# Swapping side chains on a minibinder for RuvA

A lone tyrosine sits in a loop of RuvA, the only aromatic residue in a site otherwise rich in leucine and valine. RuvA is a subunit of the Holliday junction branch migration complex, and this version, from the Terrabacteria group, was the target for a 68-residue helical minibinder.

Target sequence: MYSYIIGKIVEINVDHIVVENNGIGYLIYVSNPYEFTKGKEIKVYLYQYVKEDVLLLYGFKTIEEKEMFLKLILVKGIGCKTAIGILATGDLERIISAIETNDVNYLKKIPGIGPKAAKQIILDLQGKFNDVPITIKTNDDLQEALEVLIALGYRKVEVEKALKVLADENLDTNGYVKRALSLLVK

Starting binder sequence: SERARLRRFFGELYRSDAPPEEMRARFRRFQRENGGIGSSREFPDFLDDFAAASADERIDMLVELARQ

The starting binder met the target with helices 1 and 4, and a script chose the swaps, making each mutant from the best design so far. All structures and binding effects here were computed, and none has been checked by experiment.

## 1. Asp60Glu and Glu64Ala

Predicted binding was greatly improved by these two swaps in helix 4. The binder's Asp60 had hydrogen-bonded to target Asn174, which the longer glutamate only grazed, while position 64 had no steady target contact before or after. On helix 1, Glu12 gained a backbone hydrogen bond to target Tyr154. These contacts do not readily explain so large a gain, and neither swap can be credited alone. Both were carried forward.

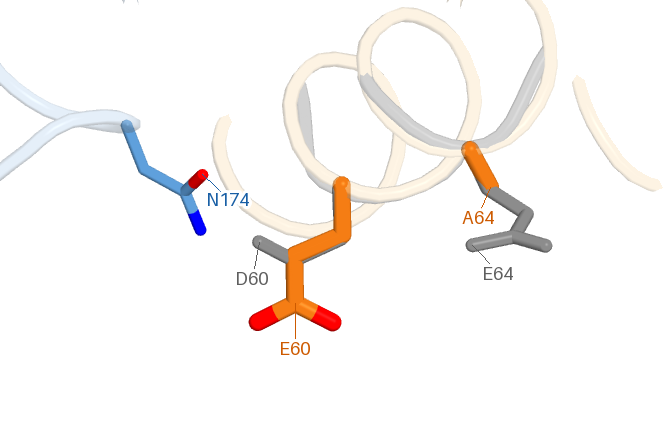
Asp60Glu and Glu64Ala with target Asn174, showing old side chains in gray, new ones in orange and target residues in blue. Each close-up shows one of several predicted models, with close polar atoms joined by dashes; the text counts only contacts that most of the models share.

## 2. Arg15Met

This helix 1 swap was predicted to be very harmful. The binder's Arg15 had hydrogen-bonded to the backbone of target Leu181 and Leu184, and rested against both and Lys186. Methionine touched Leu181 and Val185, but its side chain cannot donate hydrogen bonds. Binder Arg8 also lost its backbone bond to target Leu152, and binder Glu12 its bonds to Tyr154.

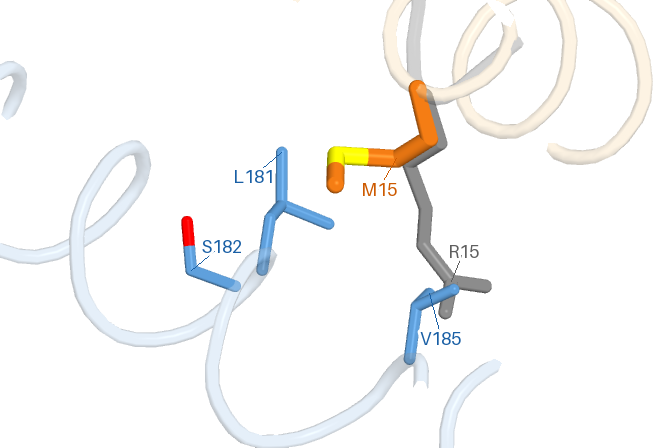
Arg15Met with target Leu181, Ser182 and Val185, the old binder overlaid on the new pose.

## 3. Val63Leu

Predicted affinity fell sharply with this swap in helix 4. The binder's Val63 had nestled against target Val148 and Val177, whereas the mutant could not be placed reliably on the target. The space between those valines may be too tight for leucine, though there were no trustworthy new contacts to confirm it.

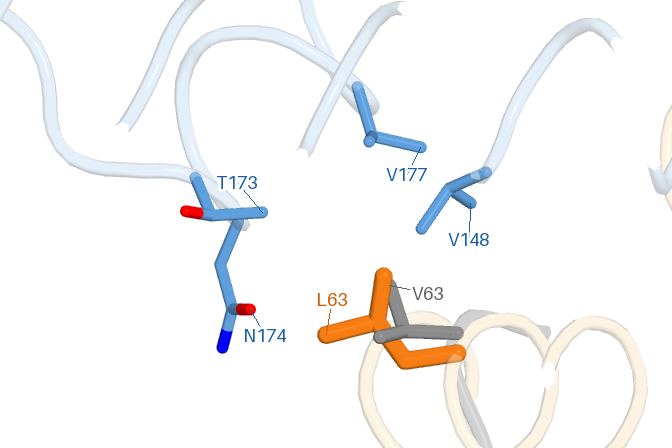
Val63Leu with target Val148, Thr173, Asn174 and Val177.

## 4. Arg15Met and Leu47Met

The predicted effect of this pair was strongly negative. Binder Met15 again traded arginine's hydrogen bonds for nonpolar contact with target Leu181 and Val185, while position 47, in helix 3, had no steady target contact in either form. Binder Arg7 picked up target Ala151, but Arg8 and Glu12 lost part of their hold on target Leu152 and Tyr154.

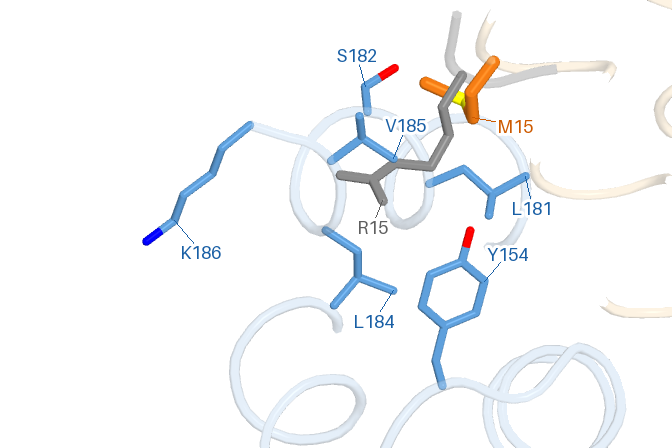
Arg15Met with target Tyr154, Leu181, Leu184 and Val185.

## 5. Ala4Thr and Arg15Met

Together, these helix 1 swaps were predicted to be highly deleterious. Binder Thr4 brushed target Ala151, Leu152 and Gly153, where alanine had made no lasting contact. Met15 lay against target Leu181, Ser182 and Val185 without arginine's hydrogen bonds, and binder Glu12 let go of Tyr154. A light new touch apparently could not cover those losses.

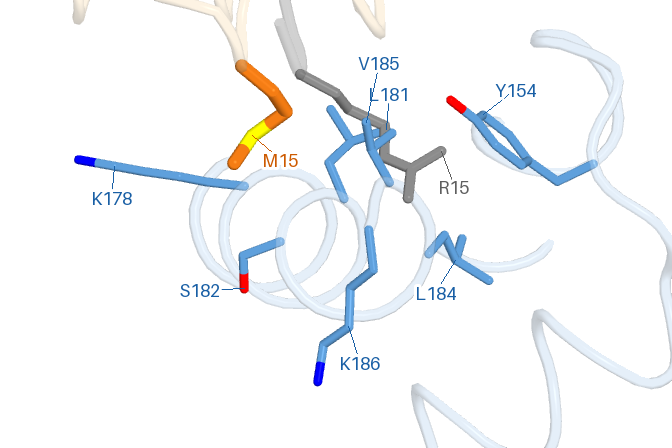
Arg15Met with target Tyr154, Leu181, Ser182 and Val185.

## 6. Arg7Leu

Predicted binding was greatly reduced by this helix 1 swap. Leucine touched target Leu152 just as arginine had, a reasonable nonpolar pairing that does not explain the drop. The cost may have been indirect: binder Glu12 lost its backbone bond and packing with target Tyr154, and binder Arg15 its packing against Leu184.

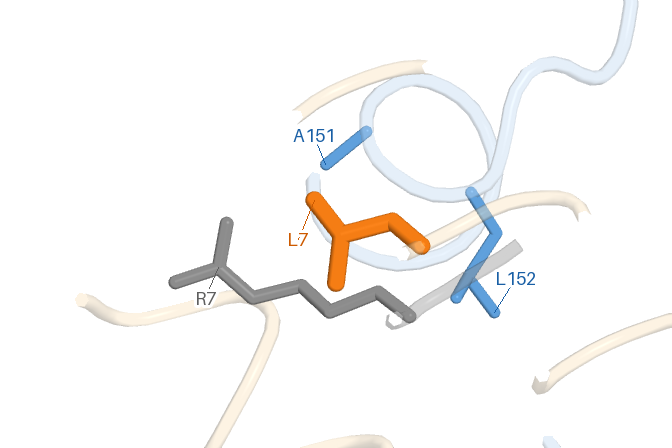
Arg7Leu with target Ala151 and Leu152.

## 7. Glu12Asp and Tyr14Ala

This helix 1 pair was predicted to be harmful. Binder Asp12 kept both hydrogen bonds to target Tyr154, though not glutamate's packing, and neighboring Gly11 added a backbone bond to the same tyrosine. The binder's Tyr14 had leaned on target Leu181, and the much smaller alanine lost that contact. This mutant alone could not show which swap was responsible.

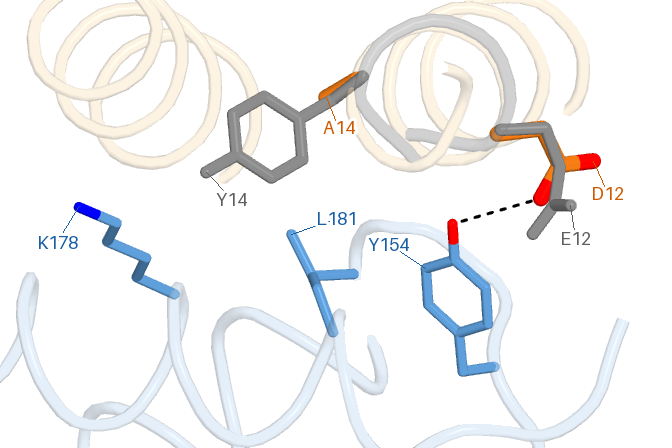
Glu12Asp and Tyr14Ala with target Tyr154, Lys178 and Leu181.

## 8. Arg15Ala

Predicted affinity fell steeply with alanine at binder position 15. The methyl group touched only target Val185, leaving Leu181 and Leu184 without arginine's hydrogen bonds. Binder Glu12 again lost hold of target Tyr154, suggesting that Arg15 helped to seat this whole stretch of helix 1.

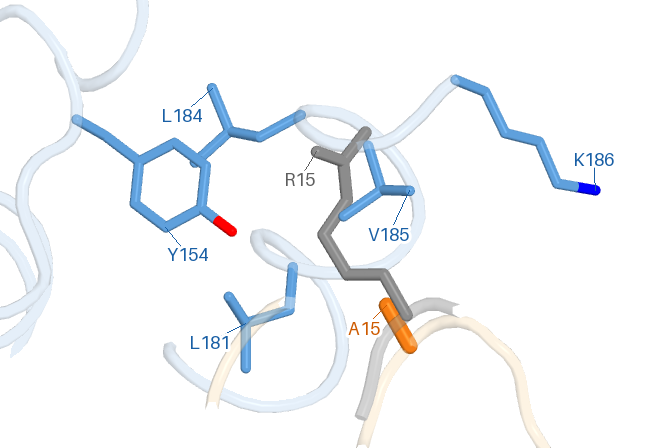
Arg15Ala with target Tyr154, Leu181, Leu184 and Val185.

## 9. Arg8His and Arg15Phe

Replacing these two helix 1 arginines had a strongly negative predicted effect. Binder Arg8 had lain along target Leu152, Gly153 and Tyr154, with its side chain bonded to the backbone of Gly153. Neither ring offers arginine's combination of reach and hydrogen-bond donors, but the mutant had no dependable bound arrangement in which to trace the damage.

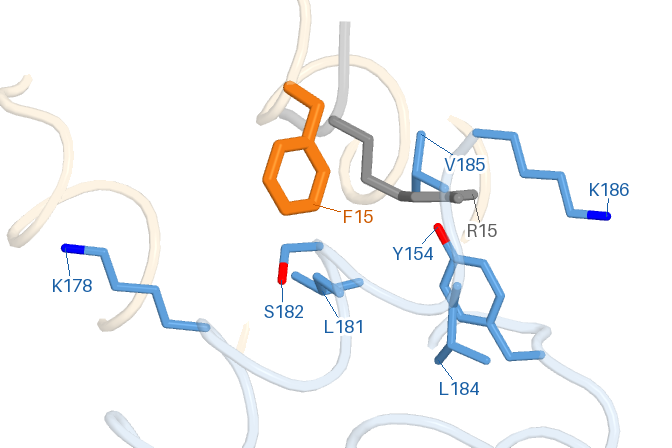
Arg15Phe with target Tyr154, Leu181, Leu184 and Lys186.

## 10. Arg8Glu

This charge reversal in helix 1 was predicted to be deleterious. Glutamate still touched target Gly153 but lost the hydrogen bonds to it and Leu152, plausibly because a carboxylate is a poor partner for backbone carbonyls. Binder Arg7 and Glu12 gained contacts with target Ala151 and Lys186, respectively, while the grip on target Tyr154 and Leu184 loosened.

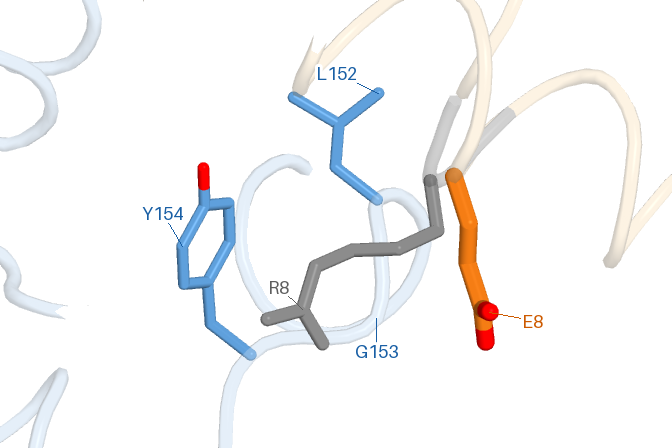
Arg8Glu with target Leu152, Gly153 and Tyr154.

## 11. Glu12Asp

Predicted affinity rose with this swap alone, and the mutant became the best design so far. Binder Asp12 gave up packing against target Tyr154 but kept both hydrogen bonds, and binder Gly11 added one through its backbone. The shorter side chain may have let helix 1 settle closer to the tyrosine. The result also pointed to Tyr14Ala as the costly swap in mutant 7.

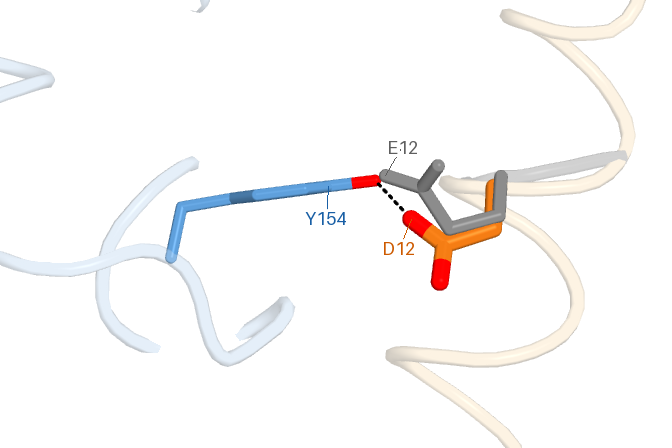
Glu12Asp with target Tyr154.

## 12. Gly11Ala and Arg15Met

Predicted binding was reduced by this pair in helix 1. Binder Ala11 touched target Leu152 in place of glycine's bond to Tyr154, and Met15 reached only target Leu181. Binder Asp12 lost its bonds to Tyr154, and Arg8 its backbone bond to Leu152. The added methyl may have crowded the target loop, but Arg15Met had caused similar losses by itself.

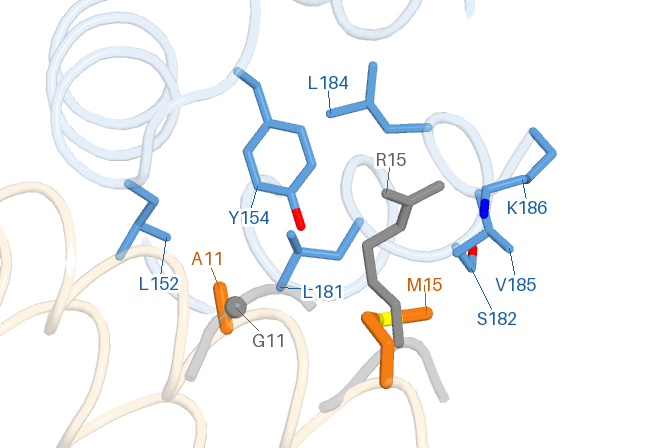
Gly11Ala and Arg15Met with target Leu152, Tyr154, Leu181 and Leu184.

## 13. Asp12Trp and Arg15Tyr

These two helix 1 swaps were predicted to be severely harmful. The old side chains had hydrogen-bonded to target Tyr154, Leu181 and Leu184, and the mutant found no convincing position on the target. Bulky rings probably fit this polar network poorly, though their separate effects were unknown.

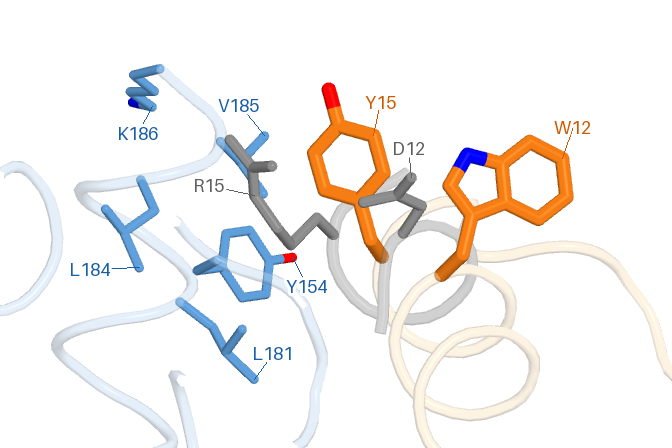
Asp12Trp and Arg15Tyr with target Tyr154, Leu181 and Leu184.

## 14. Glu60Ser

This helix 4 swap was predicted to be neutral and was not kept. Serine made a hydrogen bond to target Asn174, which glutamate had only skimmed. The starting aspartate had made one too, so bonding to Asn174 seemed to count for little.

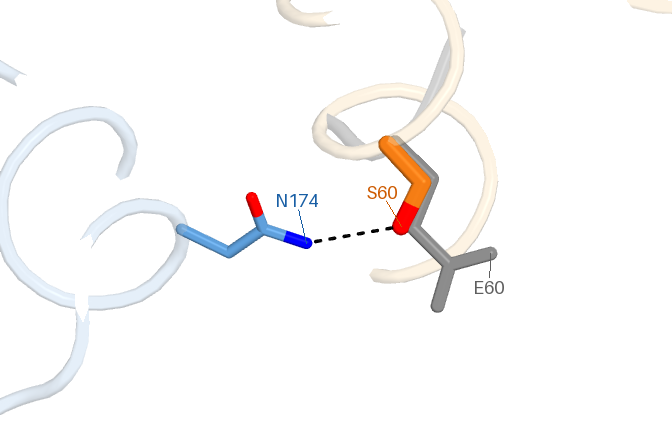
Glu60Ser with target Asn174.

## 15. Arg15Met

Made on the design carrying Asp12, this swap had a negative predicted effect. Methionine contacted target Tyr154, Leu181 and Val185 but lacked the bonds to the backbone of Leu181 and Leu184. Contacts elsewhere survived this time, which may explain why the penalty was milder than in mutant 2.

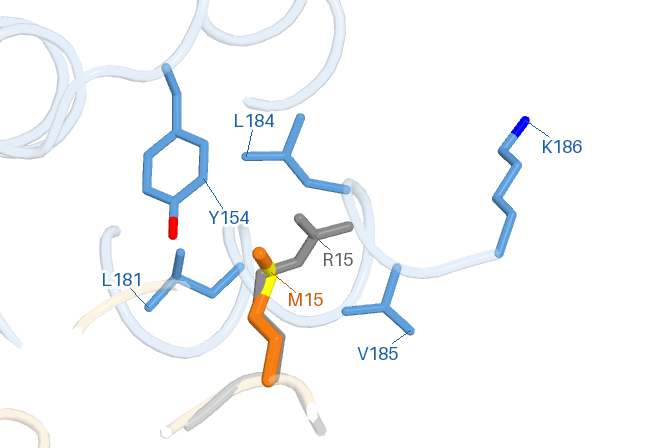
Arg15Met with target Tyr154, Leu181, Leu184, Val185 and Lys186.

## 16. Phe27Tyr

Predicted binding was essentially unchanged by this swap in helix 2. Neither ring made steady contact with the target, so the added hydroxyl had no evident partner there. The binder kept Phe27.

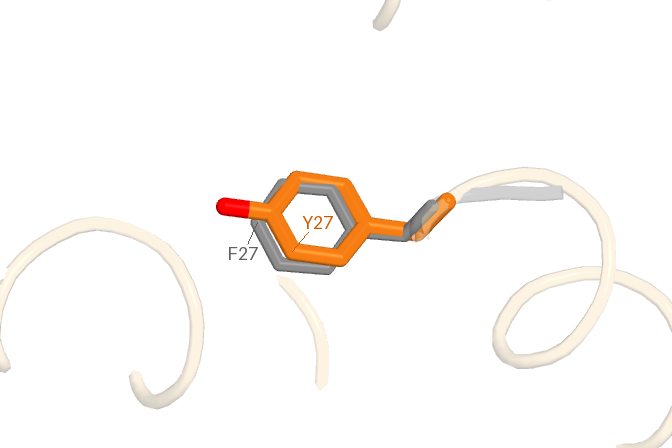
Phe27Tyr, with no target residue near enough to draw.

## 17. Arg15Leu and Arg67Lys

Predicted affinity fell with these swaps in helices 1 and 4. Binder Lys67 preserved the salt bridge to target Glu144, while Leu15 touched target Leu181 and Val185 without hydrogen bonding. Binder Ile59 also slipped off target Val177. Earlier mutants made position 15 the likelier cause, although neither swap was tried alone.

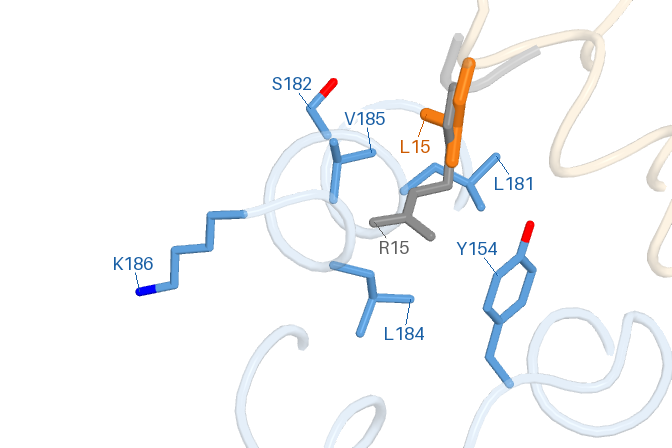
Arg15Leu with target Tyr154, Leu181, Leu184 and Val185.

## What RuvA wants from a binder

The best design overall was mutant 11, which carried Glu12Asp, Asp60Glu and Glu64Ala. Its predicted binding was greatly improved over the start, and its interface was modeled with confidence.

Final binder sequence: SERARLRRFFGDLYRSDAPPEEMRARFRRFQRENGGIGSSREFPDFLDDFAAASADERIEMLVALARQ

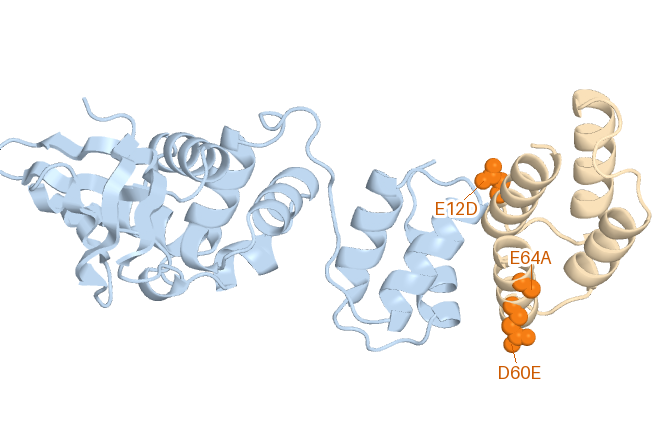
The final complex, with the target in pale blue, the binder in pale orange and the side chains changed by Glu12Asp, Asp60Glu and Glu64Ala as orange spheres.

On binder helix 1, the predictions favored long hydrogen-bond donors facing the target's backbone: Arg8 for Gly153, and Arg15 for Leu181 and Leu184. Between them, target Tyr154 was best served by a short acidic Asp12 and the backbone of Gly11. Binder Tyr14 appeared to supply useful bulk against target Leu181, and arginine was preferred to leucine at position 7.

On helix 4, the favored design set nonpolar Ile59, Leu62, Val63 and Ala66 against the target's Val148, Leu152 and Val177. Salt bridges flanked them, from binder Asp56 to target Lys178 and from binder Arg67 to target Glu144. Of these positions, only 63 was probed alone, and compact valine was preferred. Glu60 and Ala64 were favored as a pair, with serine doing about as well at 60.

The predictions argued against enlarging Val63 to leucine, reversing the charge of Arg8, trimming Tyr14 and, most consistently, replacing Arg15. Even at this leucine-rich site, nonpolar contact never made up for that arginine's hydrogen bonds to the target backbone in the models.